# Swapping side chains on a nanobody against TonB

An asparagine sits on a strand of the energy transducer TonB from Bacteroidota, and our starting nanobody forms hydrogen bonds with both its backbone and its side chain. Every structure and binding effect described here is computed, and none has been measured.

The target: MKVYYLILAVMISPLVGMSQVVEATESKEEVYTIVERMPEFPGGNKAMFEFLGNNIEYPPKAKAKNIQGKVYVNFTISKDGTIRDVKVLRKAHKLLDAEAVRVIKIMPDWIPGMQRGEMVSVSYNLPINFSLTGRKKKNKK

The starting nanobody: DVQLQESGGGLVQAGGSLRLSCAASGSTSSFFMSGWWRQAPGKEREFVARIFSDGDTDLADSVKGRFTISIDSAENTLALQMNRLKPEDTAVYYCFAVNHFTYWGQGTQVTVSS

Predicted structure:
Amino acid sequence: MKVYYLILAVMISPLVGMSQVVEATESKEEVYTIVERMPEFPGGNKAMFEFLGNNIEYPPKAKAKNIQGKVYVNFTISKDGTIRDVKVLRKAHKLLDAEAVRVIKIMPDWIPGMQRGEMVSVSYNLPINFSLTGRKKKNKK
Amino acid sequence: DVQLQESGGGLVQAGGSLRLSCAASGSTSSFFMSGWWRQAPGKEREFVARIFSDGDTDLADSVKGRFTISIDSAENTLALQMNRLKPEDTAVYYCFAVNHFTYWGQGTQVTVSS
Repeated sequence: MKVYYLILAVMISPLVGMSQVVEATESKEEVYTIVERMPEFPGGNKAMFEFLGNNIEYPPKAKAKNIQGKVYVNFTISKDGTIRDVKVLRKAHKLLDAEAVRVIKIMPDWIPGMQRGEMVSVSYNLPINFSLTGRKKKNKK
Repeated sequence: DVQLQESGGGLVQAGGSLRLSCAASGSTSSFFMSGWWRQAPGKEREFVARIFSDGDTDLADSVKGRFTISIDSAENTLALQMNRLKPEDTAVYYCFAVNHFTYWGQGTQVTVSS
């Protein structure tokens, strides 16, 4: 019960409220943070990281200026598995933030969370790392 | 499962100080962010402070210069040092911690009398 209200407060943090907050911030829908079965990307974490590696497009202007960083994205996995309410919890750079949001929005439907035998909407946090060190160019083509 | 436990709340005179602590138990995975929210009676929840794993901090304007957030690396506990307390700081203070999931404590009462 009190968990529902606390997650809404986190999602409305000052950093999120001043940027690209979408209409979903006005939703009164019940969203959980911790449930008996947490939501899962189809195929698990390994499949999720493969999806990110195959679908992230390092912004050319950011790459040219050696702009790097982690973007921490919060989103809701609805009880039907669809993603909504994509928000940046911690910004890195406008170009990186925009790409992180884009790649989350194109994810396939997730396996939804479950609480007491019912599918429920759950909040999830995902860091997206933009790094130009090492072997970052392999999967772009 | 992670459980967060606040301590250090209580009654204090205006102008006084309190130090809140938040300890994590259970699977104590590294968090990338942790912090505090508060809620006064009849008011909406209000962000207070947060700290990232790299040491960066953000504080609400209403507490800047008076509150300090830190992590005690020896005890692996989150702390909120509250100085020059005002009656307006009276609230239940909730700690939170974030990895892939968001965890919340049960809250601790802070009462500042004038």

Numbering runs sequentially along each chain, without an antibody scheme. That asparagine is TonB's Asn125, held by the nanobody's CDR3 loop. Elsewhere, Asp54 and Asp56 in CDR2 form salt bridges with TonB's Arg90. Each round changes the parent sequence, meaning the best design so far.

## Round 1: Ser30Arg and His100Tyr

What happens with arginine in CDR1 and tyrosine in CDR3?

Prediction: The pair comes out ahead. His100 lay against TonB's Tyr124 and hydrogen-bonded with Asn125. Tyr100 keeps the Tyr124 contact and the backbone pairing with Asn125, and adds TonB's nonpolar Phe49, Leu126 and Pro127. The nanobody resettles, bringing its Phe32 against Pro127.

Position 30 has no lasting target contact either way. Tyrosine is thus the likelier contributor, though the swaps are not tested separately. Both enter the parent sequence.

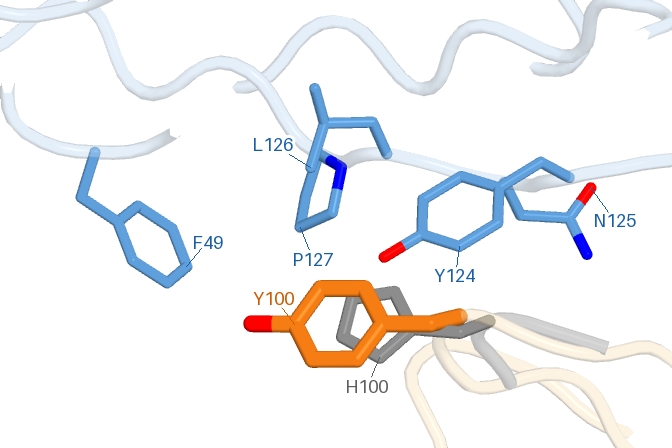
His100Tyr with TonB's Phe49 and Tyr124 through Pro127, showing the old side chain in gray, the new one in orange and target residues in blue. Here and below, any dashes link polar atoms that lie close in one sampled model; a bond that most other predictions lack is treated as absent in the text.

## Round 2: Arg50His

How does histidine do at this CDR2 position?

Prediction: Binding is expected to weaken. Arg50 donates a hydrogen bond to the backbone of TonB's Leu89, while histidine, probably too short, finds no steady partner. The nanobody moves, and its Phe32 leaves Pro127. Arg50 stays.

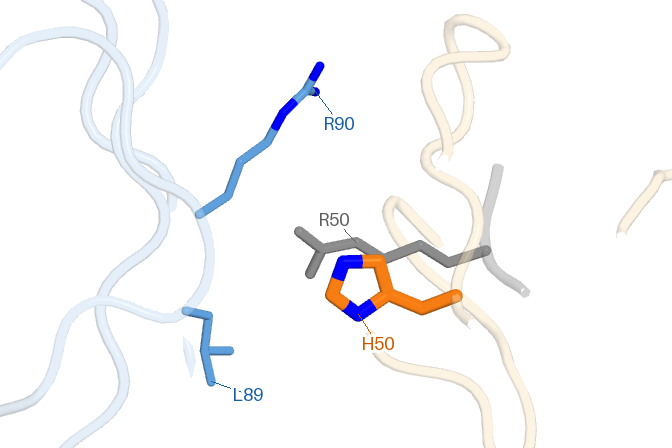
Arg50His with TonB's Leu89 and Arg90.

## Round 3: Tyr100Phe and Thr102Asp

What if CDR3 trades a hydroxyl away and takes on a negative charge?

Prediction: This variant falls far behind, with no reliable placement on the target. In the parent sequence, Tyr100 covers the nonpolar patch, while Thr102 rests against TonB's Thr33 and hydrogen-bonds to it and Asn125. Aspartate may fit poorly there, but either swap could be responsible. Neither is kept.

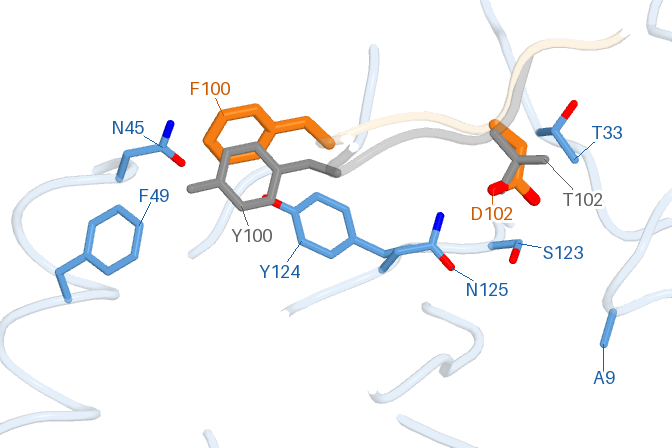
Tyr100Phe and Thr102Asp laid onto the parent's pose, with TonB residues including Thr33, Phe49, Tyr124 and Asn125.

## Round 4: Phe52Ile

Can a branched side chain replace a ring in CDR2?

Prediction: Isoleucine is predicted to weaken binding greatly. Phe52 lies against TonB's Tyr72 and Arg90, whereas the variant cannot be positioned with confidence. Both partners tend to favor flat aromatic faces, which isoleucine lacks. The swap is dropped.

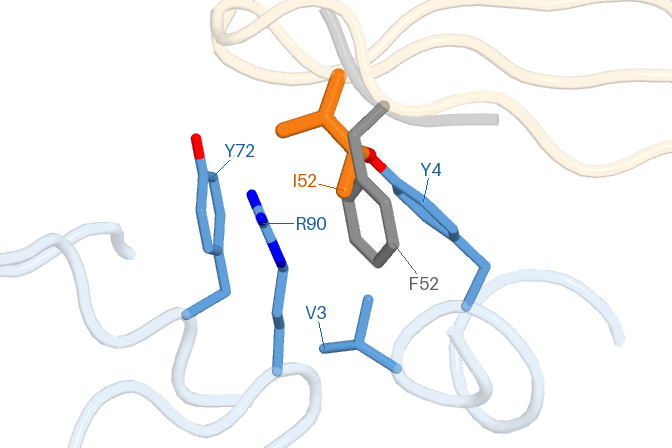
Phe52Ile with TonB residues including Tyr72 and Arg90.

## Round 5: Phe52Trp

What about tryptophan at the same spot?

Prediction: Tryptophan comes out ahead. With some movement of the nanobody, it keeps phenylalanine's contacts with TonB's Tyr72 and Arg90 and also reaches Leu89. The broader ring plausibly buries more nonpolar surface. Trp52 joins the parent sequence.

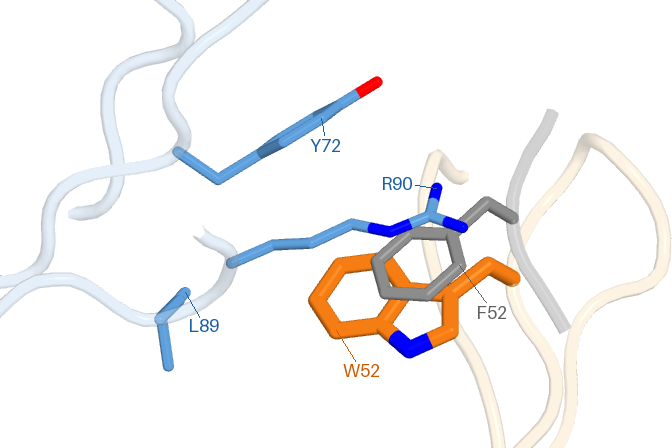
Phe52Trp with TonB's Tyr72, Leu89 and Arg90.

## Round 6: Thr102Tyr

How does an aromatic ring fare at CDR3 position 102?

Prediction: It finishes far behind. Thr102 touches TonB's Thr33 and hydrogen-bonds to Asn125, but tyrosine yields no dependable binding arrangement. Its bulk, or its more distant hydroxyl, may not suit this spot. Threonine remains.

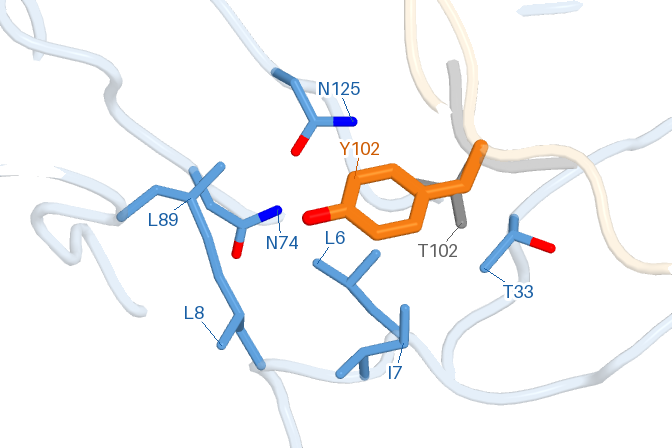
Thr102Tyr laid onto the parent's pose, with TonB residues including Thr33 and Asn125.

## Round 7: Thr102Asn

And a small amide instead?

Prediction: Asparagine is expected to weaken binding. It retains threonine's contacts with TonB's Thr33 and Asn125 and adds a hydrogen bond to Ser123. As the nanobody shifts, its Phe101 also meets TonB's Pro39. These gains do not explain the setback, a reminder that extra contacts need not help. Thr102 stays.

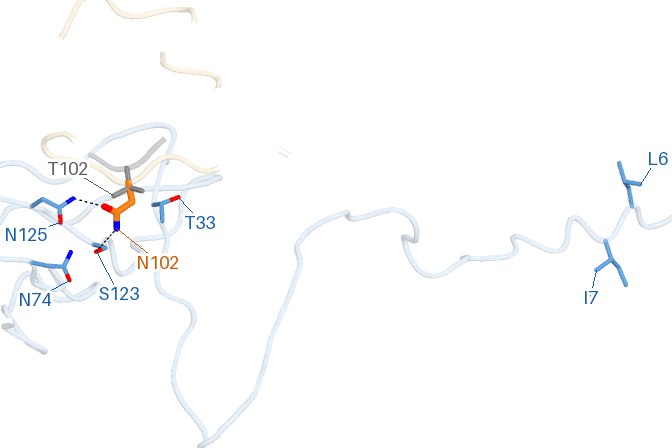
Thr102Asn with TonB residues including Thr33, Ser123 and Asn125.

## Round 8: Trp52Tyr and Asp56Tyr

What do paired tyrosines do in CDR2?

Prediction: The design lands far behind. In the altered pose, Tyr52 keeps TonB's Tyr72 but loses Leu89 and Arg90. Tyr56 leans on Arg90 without aspartate's salt bridge. Lost coverage and lost charge pairing could each matter, and both swaps are discarded.

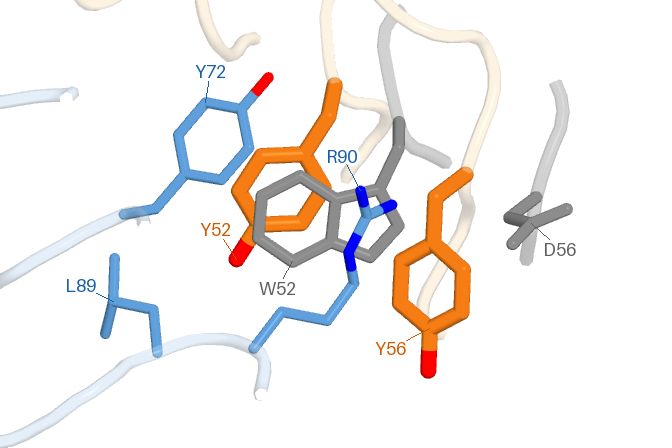
Trp52Tyr and Asp56Tyr with TonB's Tyr72, Leu89 and Arg90.

## Round 9: Tyr100Leu

Can leucine stand in for this CDR3 tyrosine?

Prediction: Leucine comes out behind. The nanobody adjusts, preserving the hydrogen bonds to TonB's Asn125 and the contact with Tyr124, but losing Leu126 and Pro127. Leucine seems too short to span the patch, so tyrosine is retained.

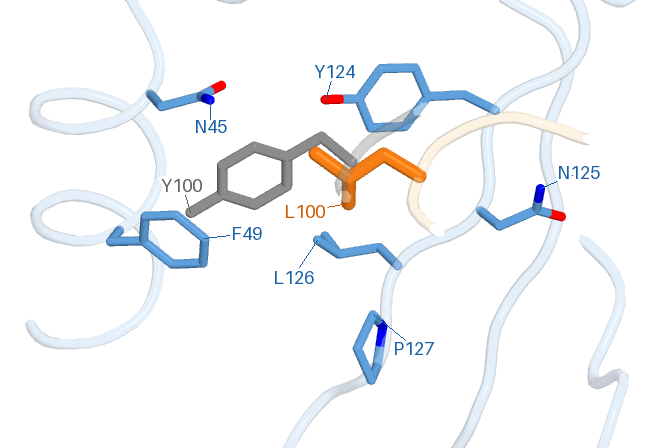
Tyr100Leu with TonB residues including Tyr124, Leu126 and Pro127.

## Round 10: Tyr100Glu

What does a negative charge do here?

Prediction: Modelled binding weakens sharply. Glutamate keeps TonB's Tyr124 and the backbone pairing with Asn125, but gives up Leu126, Pro127 and another hydrogen bond to Asn125 as the pose changes. An unpaired charge beside nonpolar surface probably adds to the cost. The parent sequence stands.

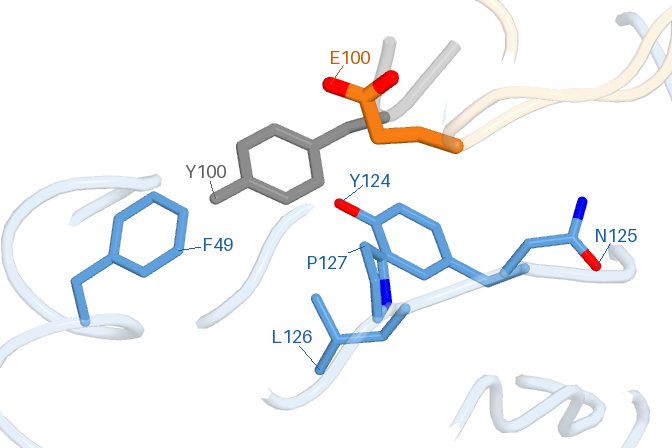
Tyr100Glu with TonB's Phe49 and Tyr124 through Pro127.

## Round 11: Asp54Gln

What if this CDR2 aspartate becomes a neutral amide?

Prediction: The variant trails by a wide margin. Asp54 forms a salt bridge with TonB's Arg90; with glutamine, the nanobody's placement becomes uncertain. Losing the charge is the likely cause, though glutamine is also longer. Asp54 is kept.

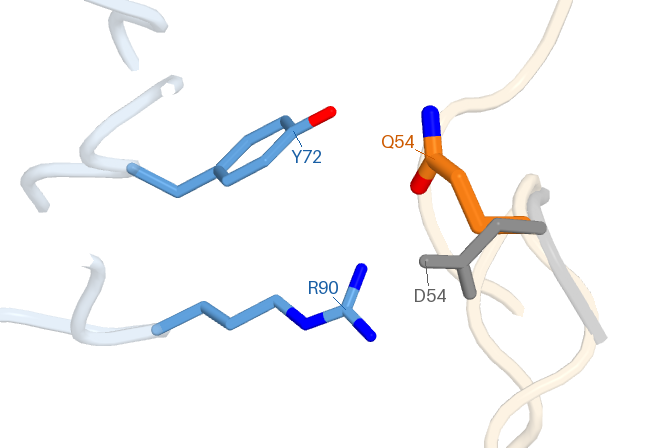
Asp54Gln laid onto the parent's pose, with TonB's Tyr72 and Arg90.

## Round 12: Val98Ile

What does an extra carbon do in CDR3?

Prediction: The swap is predicted to strengthen binding. Valine and isoleucine both press against TonB's Asn125, and the accompanying shift costs the nanobody's Tyr100 a hydrogen bond to that residue, though their backbone pairing survives. A snugger fit is possible, but the contacts do not explain the gain. Ile98 is carried forward.

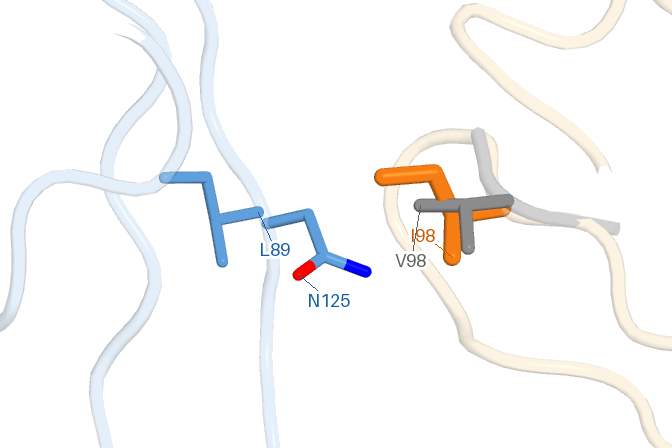
Val98Ile with TonB's Leu89 and Asn125.

## Round 13: Phe32Val and Phe101Tyr

How does a smaller CDR1 residue combine with an added hydroxyl in CDR3?

Prediction: Together they come out behind. The nanobody repositions, with Val32 keeping TonB's Tyr72 but losing Pro127. Tyr101 keeps Met38 and Tyr124 and adds Ile34. The lost proline contact may be the cost, but the effects cannot be separated. Both phenylalanines stay.

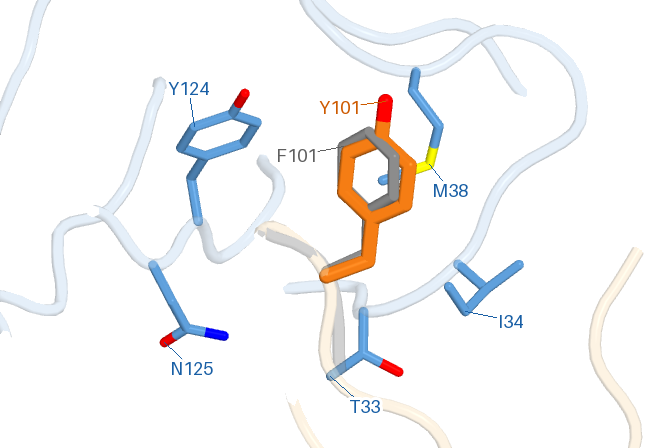
Phe101Tyr with TonB residues including Ile34, Met38 and Tyr124.

## Round 14: Phe101Asp

How does aspartate do at CDR3 position 101?

Prediction: Expected binding is much weaker. Phe101 nestles against TonB's Met38 and Tyr124, while the variant has no trustworthy pose. A short, charged side chain presumably suits these greasy neighbors poorly. The swap is set aside.

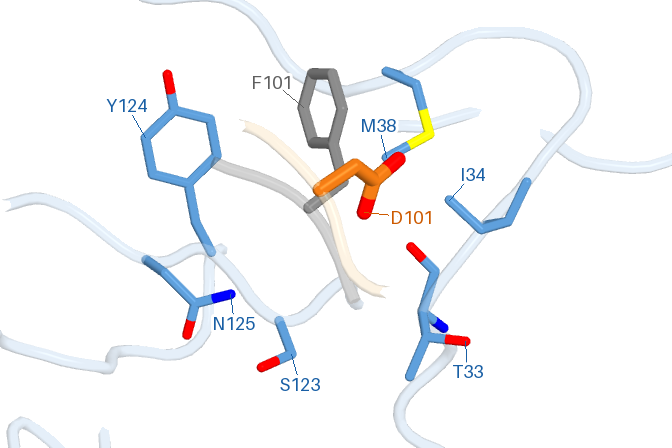
Phe101Asp laid onto the parent's pose, with TonB residues including Met38 and Tyr124.

## Round 15: Tyr100Trp

What happens with a larger ring at CDR3 position 100?

Prediction: Tryptophan ends up far behind. Like tyrosine, it touches TonB's Tyr124, Leu126 and Pro127 and pairs with the backbone of Asn125, so the contacts leave the drop unexplained. The nanobody does move, perhaps to accommodate the bulk. Tyr100 remains.

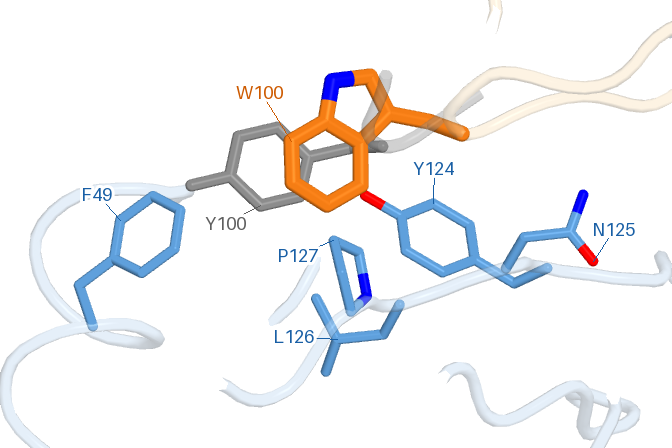
Tyr100Trp with TonB's Phe49 and Tyr124 through Pro127.

## What TonB wants from a binder

The best design overall comes from round 12 and carries Ser30Arg, Phe52Trp, Val98Ile and His100Tyr. It is far ahead of the start in the prediction, with moderate confidence in its modelled interface.

Its sequence: DVQLQESGGGLVQAGGSLRLSCAASGSTSRFFMSGWWRQAPGKEREFVARIWSDGDTDLADSVKGRFTISIDSAENTLALQMNRLKPEDTAVYYCFAINYFTYWGQGTQVTVSS

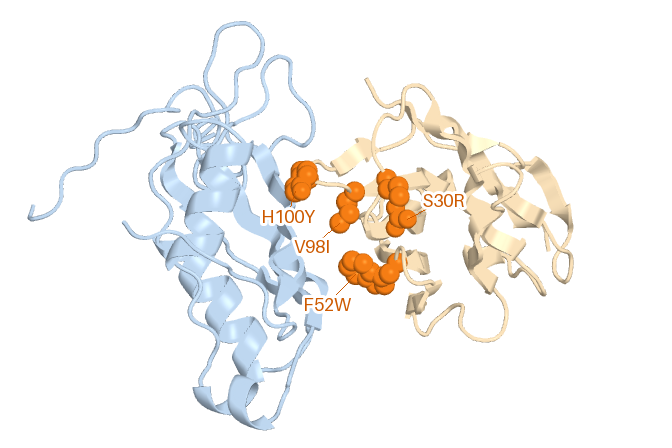
The final complex, with TonB in pale blue, the nanobody in pale orange and side chains that differ from the start as orange spheres.

Around TonB's Asn125, the predictions favor a CDR3 that offers backbone hydrogen bonds at positions 99 and 100, with isoleucine at 98 and a small, polar threonine at 102. Tyrosine suits position 100, spanning TonB's Tyr124, Leu126 and Pro127. The nanobody's other aromatics complete the cover: Phe32 on Tyr72 and Pro127, Phe101 on Met38 and Tyr124, and Tyr103 on Ile34.

Around TonB's Arg90, they favor a broad tryptophan at nanobody position 52 and aspartates at 54 and 56, although 56 is changed only alongside another swap. Arginine is preferred to histidine at 50, even though its Leu89 bond is absent from the final model.

The predictions discourage negative charge at 100 or 101, isoleucine at 52, glutamine at 54, and tyrosine or asparagine at 102. Size has to be judged site by site: tryptophan is favored at 52, while at 100 both it and the smaller leucine fall behind tyrosine.